A tyrosine on a helix of this Acinetobacter Cro/CI family transcriptional regulator is the landmark of the site, with side chains from the antibody's heavy chain gathered around it. The rest of the site combines helical surface with a loop carrying an asparagine, a glycine and lysines.

Target sequence: MSTSQIDEVVSYFGSQRKTATALDITQPTVNHMVSTGQVSVKSALIIQKRTNGKFKALDLCPELKNYFTELTVA

Starting antibody Fv: VH: QVQLVQSGAEVKKPGASVKVSCKGSGYTFTDHNIHWVRQAPGQRLEWIGEINPDFIVIKYNQKFKGRVTLTVDISASTAYMELSSLRSEDTAVYYCARINYYGSPRLDIWGQGTLVTVSS VL: DVVMTQSPLSLPVTPGEPASISCRSSQSVVSSSYSNELNWYLQKPGQSPQLLIYGVSNRASGVPDRFSGSGSGTDFTLKISRVEAEDVGVYYCMQDRFYPYTFGQGTKVEIK

A model of the two together, with the target as the first chain:
Amino acid sequence: MSTSQIDEVVSYFGSQRKTATALDITQPTVNHMVSTGQVSVKSALIIQKRTNGKFKALDLCPELKNYFTELTVA
Amino acid sequence: QVQLVQSGAEVKKPGASVKVSCKGSGYTFTDHNIHWVRQAPGQRLEWIGEINPDFIVIKYNQKFKGRVTLTVDISASTAYMELSSLRSEDTAVYYCARINYYGSPRLDIWGQGTLVTVSS
Amino acid sequence: DVVMTQSPLSLPVTPGEPASISCRSSQSVVSSSYSNELNWYLQKPGQSPQLLIYGVSNRASGVPDRFSGSGSGTDFTLKISRVEAEDVGVYYCMQDRFYPYTFGQGTKVEIK
Repeated sequence: MSTSQIDEVVSYFGSQRKTATALDITQPTVNHMVSTGQVSVKSALIIQKRTNGKFKALDLCPELKNYFTELTVA
Repeated sequence: QVQLVQSGAEVKKPGASVKVSCKGSGYTFTDHNIHWVRQAPGQRLEWIGEINPDFIVIKYNQKFKGRVTLTVDISASTAYMELSSLRSEDTAVYYCARINYYGSPRLDIWGQGTLVTVSS
Repeated sequence: DVVMTQSPLSLPVTPGEPASISCRSSQSVVSSSYSNELNWYLQKPGQSPQLLIYGVSNRASGVPDRFSGSGSGTDFTLKISRVEAEDVGVYYCMQDRFYPYTFGQGTKVEIK
């Protein structure tokens, strides 16, 4: 069975309500992420921090990959 | 320098409970989940569960459903595993381990193990 | 539960010779969105497990380069290019992609 990454985040915390509490965001925001599969940059960073890196912001919000080379200092 | 130090060996009778401690040092305790793994004599390693100390999120192996409780004391940098209703097949060495999620996940630091013997 | 199957379960070796250990998972533990989630641990006699390889192929700190990991999908291999006496012990593969996390049966490497 295929599972999206935001669904795994919700399963990790136990429910959409518990996810909202753990991330200090609203339950409608969690529901929007689940229903659309889209995770904002802000939400992705919060999830990465609050899961001690179990879920990576780059995996949750792939658009961030487009900026990593521009942020690297040689 | 980074280490996990566990409490000493325990001998228990069937039906009793045991609580094993795991003290972390040399790192920021709340930055890493703690996992518990056991190994019965001559058997493979078996994952028991994990706890996120910062937000008290707990995952259990369903095999131990209702018998295991994971807790933390953040101020003491210590995780605990309590296993109740002990049976002889629970005789094992119990390990705590720290997970590192930077890059690919791995249990990078292990405690020394705690032998729990369950016998009549 | 993801079943991890190792072969061989016993591996007697002569010092200086190569060794190879296979690990198979009952479903893929590699995700297109995540790092590879297949690890190898060594449990030396009387000791707790120690990390050898993580993410299929990355050596942990302090692990000699004679150890290497490879594989993808459901098939993984740990190789020791030249076995030394200090390498004896039981080797375990482990997946940490799916709950519950699971280990292989172990492969006992010993000097013959």

The structures and all effects on binding come from a prediction model, so treat them as presumably sensible estimates, not measurements. H: and L: mark the antibody's heavy and light chains, unprefixed residues belong to the target, and numbering is sequential along each chain.

The tyrosine is Y12. At the start, H:V57 and H:K59 lie against it, while H:N33 hydrogen bonds to both Y12 and N52. H:Y101, L:Y99 and L:Y101 gather around K54 in the target loop, and L:R97 pairs with E8. Each variant is compared with the running best, initially this design.

H:N52→P, in CDR-H2, is predicted to bind worse. The asparagine only grazes the target's R50 and N52, yet the proline variant cannot be placed reliably. Proline restricts the backbone and lacks an amide hydrogen, so it may distort the loop that also presents H:V57.

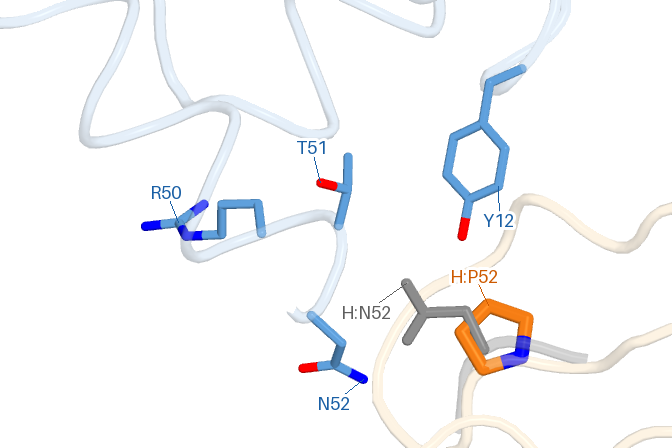
H:N52→P overlaid on the earlier pose near Y12, R50 and N52, with the old side chain gray, the new one orange and target residues blue. Here and below, any dashes link polar atoms that lie close in one sampled model; the text goes by what most predictions agree on, which may be fewer bonds.

H:Y101→E, in CDR-H3, is predicted to be severely damaging. The tyrosine rests on G53 and K54 while its backbone hydrogen bonds to K56. With glutamate, the model finds no convincing arrangement. An acid might look attractive near lysines, but it apparently cannot replace a flat ring lying over the surface that a glycine leaves open.

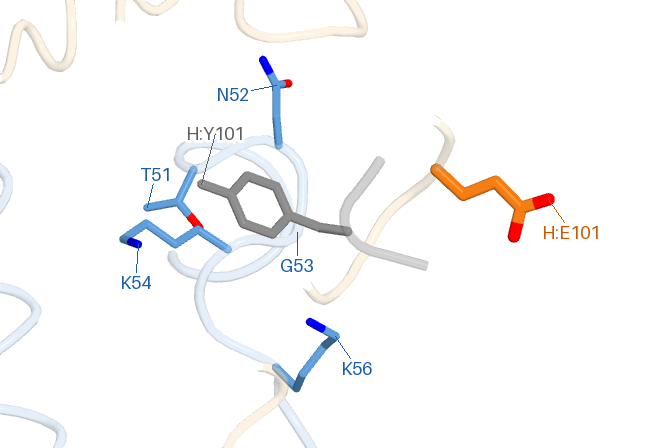
H:Y101→E overlaid on the earlier pose beside G53, K54 and K56.

The calculation disfavors L:R97→L in CDR-L3. Arginine forms a salt bridge with E8 on the target helix, which leucine cannot do. Losing that charge pair is the likely cause, although the variant's geometry is too uncertain to inspect.

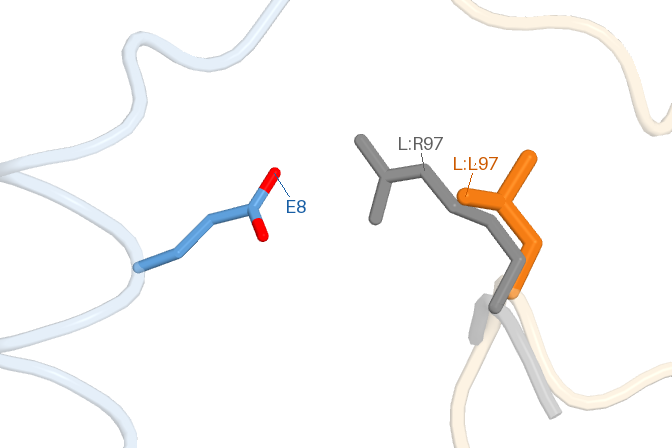
L:R97→L superimposed on the earlier pose next to E8.

For H:K59→Y, in CDR-H2, the predicted effect is negative. Lysine both leans on Y12 and donates hydrogen bonds to the backbone of S11 and Y12. The variant has no dependable pose, and a rigid ring probably cannot reach that backbone as a flexible, amine-tipped chain does.

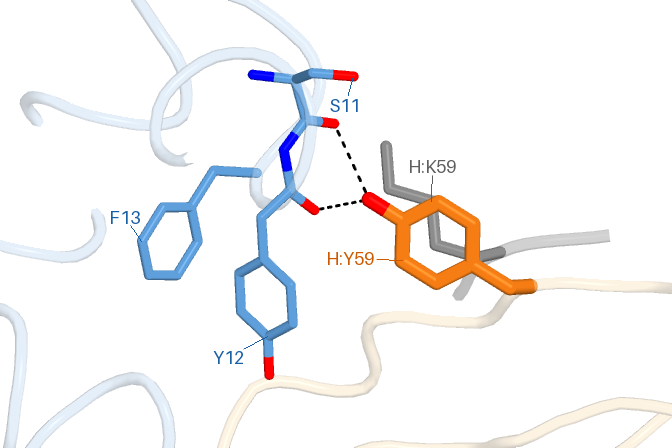
H:K59→Y with S11, Y12 and F13.

With H:D54→K, also in CDR-H2, the modelled interface improves. The aspartate has no consistent partner, and the lysine merely brushes K49, so the contacts do not explain the gain. Simple charge matching would not suggest placing one lysine near another, either. The mutation is carried forward in the running best.

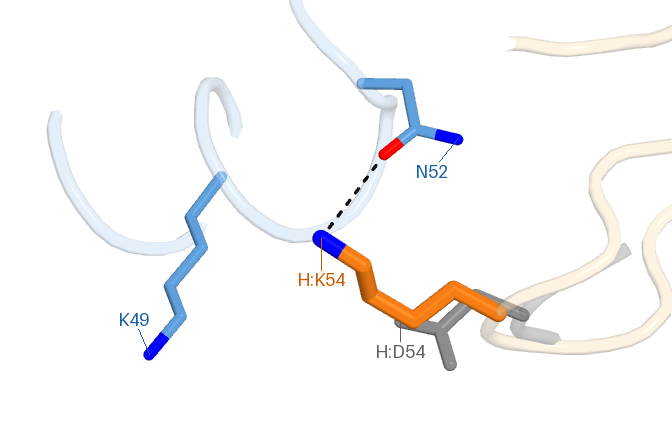
H:D54→K near K49 and N52.

L:Y99→V, in CDR-L3, is strongly disfavored by the calculation. In the running best, this tyrosine hydrogen bonds to the target's K54. Valine is much shorter and has no polar group on its side chain, which may be why the model no longer settles on a binding mode.

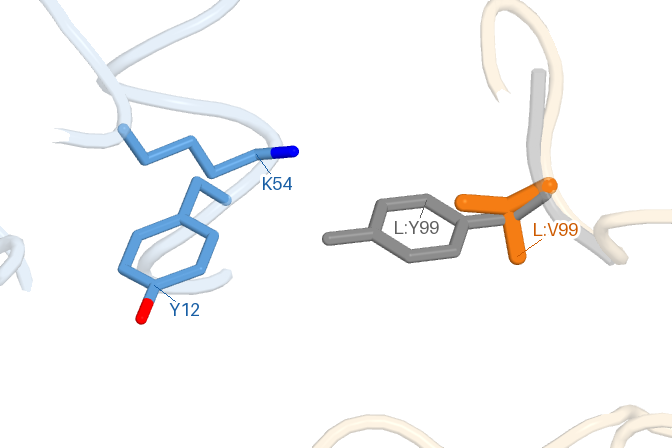
L:Y99→V overlaid on the earlier pose with Y12 and K54.

H:K59→L is predicted to be damaging. Leucine keeps the packing against Y12 but gives up the hydrogen bonds to the S11 and Y12 backbone. Together with the tyrosine variant, this suggests that covering Y12 is not enough and that the lysine's amine matters.

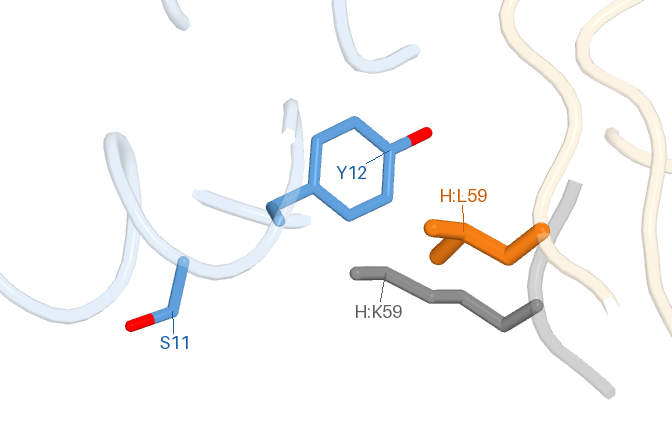
H:K59→L beside S11 and Y12.

With H:N33→R, in CDR-H1, the modelled interface deteriorates sharply. The compact asparagine links Y12 and N52 through hydrogen bonds, whereas the arginine variant yields no trustworthy placement. A long, positive side chain may be too bulky here, and it could also be repelled by the target's K54.

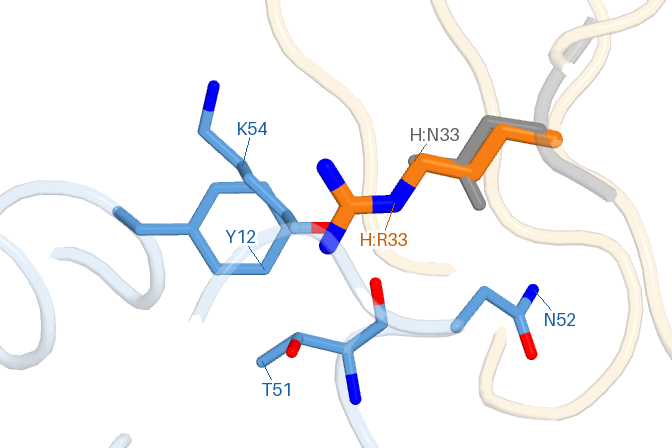
H:N33→R superimposed on the earlier pose among Y12, T51, N52 and K54.

H:D31→K, in the same CDR, is predicted to be neutral. Either side chain makes only glancing contact with N52, so the position seems peripheral enough to tolerate a charge reversal. The running best keeps its aspartate.

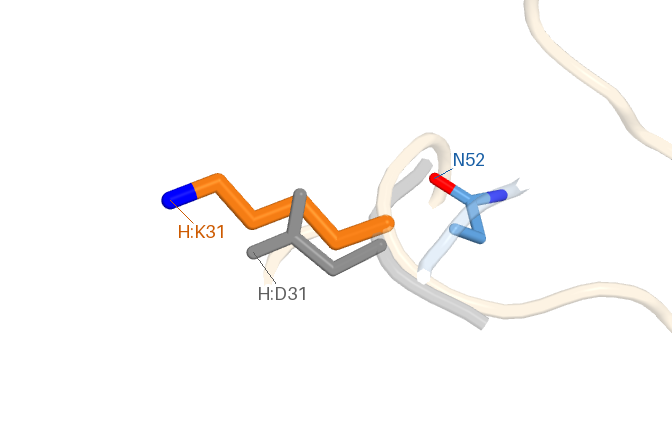
H:D31→K next to N52.

L:S33→I, in CDR-L1, is predicted to bind worse. Serine skims Q5 and D59, while isoleucine sits against Q5 and F55. Neighboring L:Y34 also gains a hydrogen bond to the K54 backbone and packing against K56. These additions leave the outcome unexplained, and they show that more contact need not mean a better prediction.

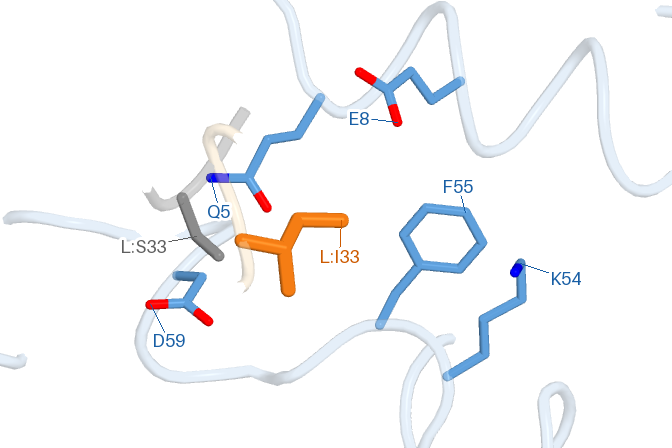
L:S33→I with Q5, K54, F55 and D59.

H:N33→D is predicted to be advantageous. Aspartate retains the hydrogen bond to N52 and loses the one to Y12, while H:K54 gains a hydrogen bond to the backbone of K49. Set beside the arginine result, this suggests a preference for a short hydrogen bond acceptor, with negative charge perhaps suiting the lysine-rich target loop. The mutation joins H:D54→K in the running best.

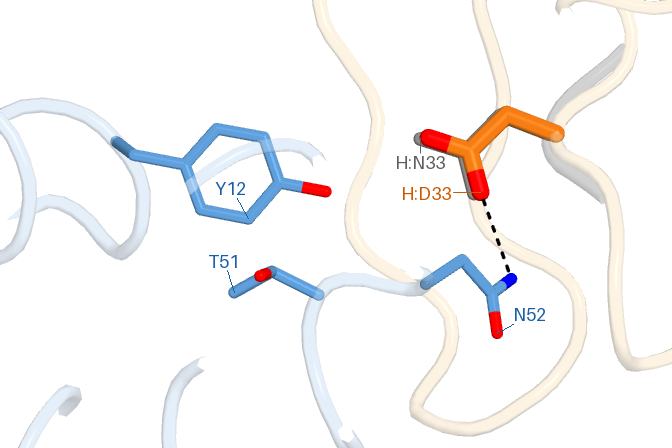
H:N33→D among Y12, T51 and N52.

The predicted effect of H:V57→L, in CDR-H2, is negative. Both side chains nestle against Y12 and F13, but with leucine, H:N52 loses the hydrogen bond to Y12 that it makes in the running best. The extra bulk plausibly shifts the fit enough to disturb that neighbor.

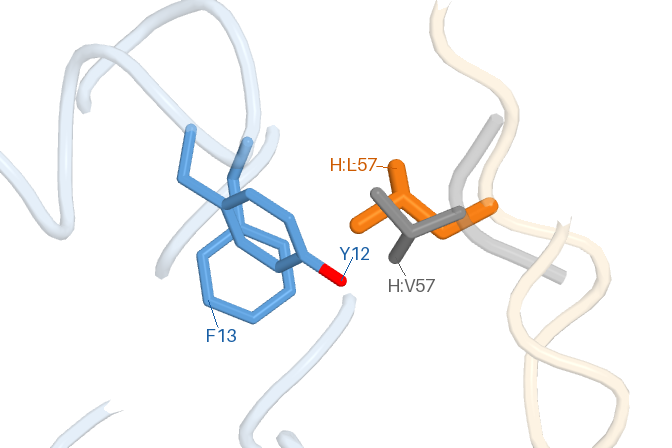
H:V57→L against Y12 and F13.

H:F55→H, in CDR-H2, is disfavored by the calculation. Histidine lies against R50 just as phenylalanine does, so the contacts offer no clear cause. Possibly a more polar ring is a poorer partner for the hydrocarbon portion of the arginine.

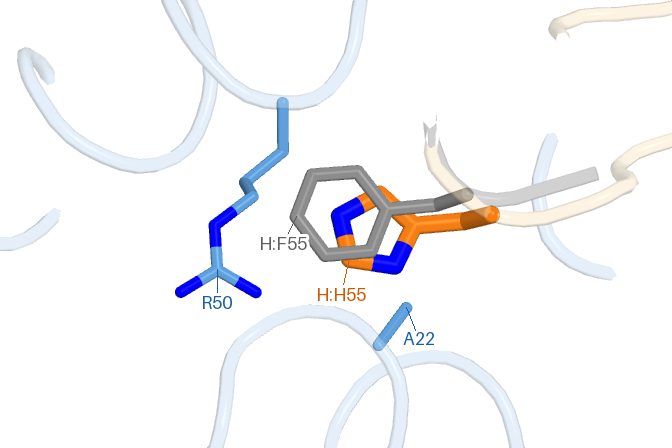
H:F55→H near A22 and R50.

H:F55→V is predicted to bind better. Valine also keeps the contact with R50, so an aromatic ring appears unnecessary. One reading that fits all three residues is that the position prefers a nonpolar side chain and accommodates a compact one more easily. The running best takes on this mutation.

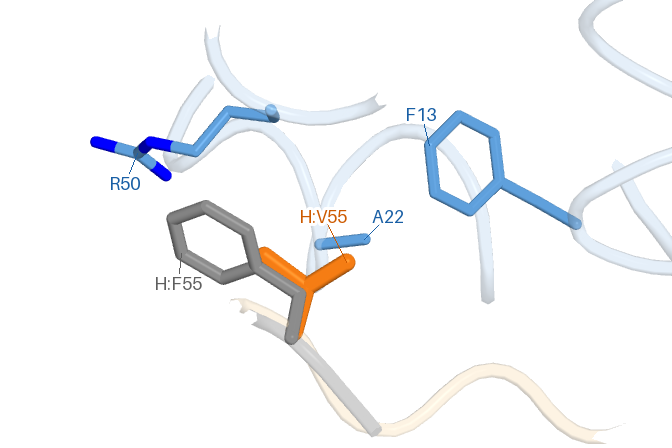
H:F55→V near F13, A22 and R50.

H:I99→M, in CDR-H3, is predicted to be tolerated, with essentially no change. Neither residue engages the target consistently. H:Y101 picks up some packing against N52 without evident benefit, and the isoleucine stays.

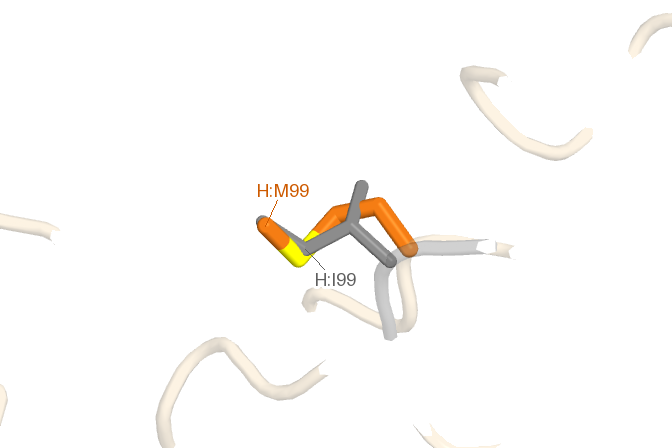
H:I99→M, with no target residue close enough to be drawn.

With H:Y101→Q, the modelled interface deteriorates. Glutamine makes only faint contact with N52 and G53, in place of the tyrosine's packing on G53 and K54 and its backbone hydrogen bond to K56. L:S32 also loses a hydrogen bond to Q5. As with glutamate, a flexible polar chain seems a poor substitute for the ring, which may help hold the backbone in position.

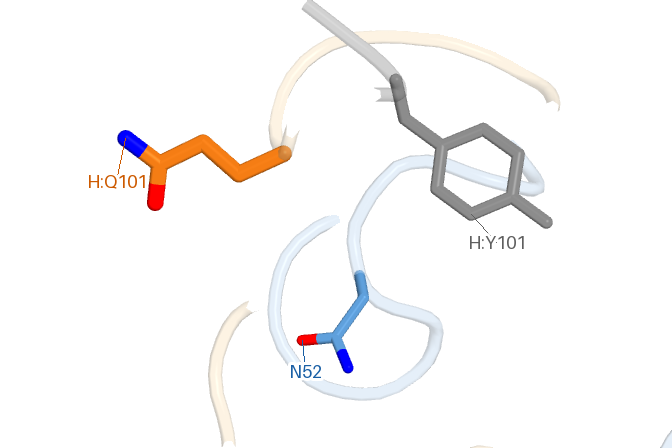
H:Y101→Q beside N52, with the earlier binder overlaid on the new pose.

The best design overall combines H:N33→D, H:D54→K and H:F55→V. It is predicted to bind far better than the start, and its interface is modelled with confidence.

Final sequence: VH: QVQLVQSGAEVKKPGASVKVSCKGSGYTFTDHDIHWVRQAPGQRLEWIGEINPKVIVIKYNQKFKGRVTLTVDISASTAYMELSSLRSEDTAVYYCARINYYGSPRLDIWGQGTLVTVSS VL: DVVMTQSPLSLPVTPGEPASISCRSSQSVVSSSYSNELNWYLQKPGQSPQLLIYGVSNRASGVPDRFSGSGSGTDFTLKISRVEAEDVGVYYCMQDRFYPYTFGQGTKVEIK

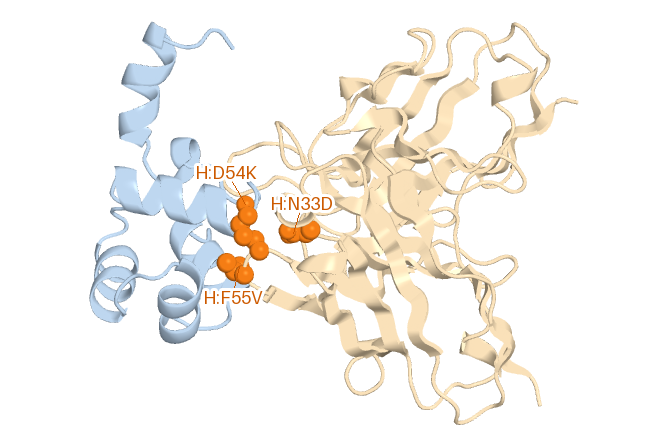
The whole final complex, with the target pale blue, the binder pale orange and the side chains that differ from the start as orange spheres.

Against this target, the predictions favor a binder that holds both the Y12 helix and the loop from N52 to K56. On the helix, that means a compact hydrophobic residue at H:57 against Y12 and F13, lysine at H:59 reaching the backbone, and asparagine at H:52 bridging Y12 and the R50 backbone. Arginine at L:97 supplies the positive partner for E8, and L:S32 hydrogen bonds to Q5 and E8.

Along the loop, they favor tyrosine at H:101 over G53 and K54, and a short acid at H:33 facing N52. Tyrosine is also preferred to valine at L:99, although it is not among the final model's main contacts. L:Y101 and the backbone of H:T30 add hydrogen bonds to K54 and N52 respectively, but no variant tests them. Near R50, the preference is for a small nonpolar residue at H:55 and lysine at H:54, which in the final model lies along R50 and hydrogen bonds to N52 and the K49 backbone.

The predictions argue against proline at H:52, histidine at H:55, and bulkier residues at H:33, H:57 or L:33. They also discourage replacing the tested interface tyrosines with smaller side chains, or trading the charged tips of H:K59 and L:R97 for hydrophobic surface.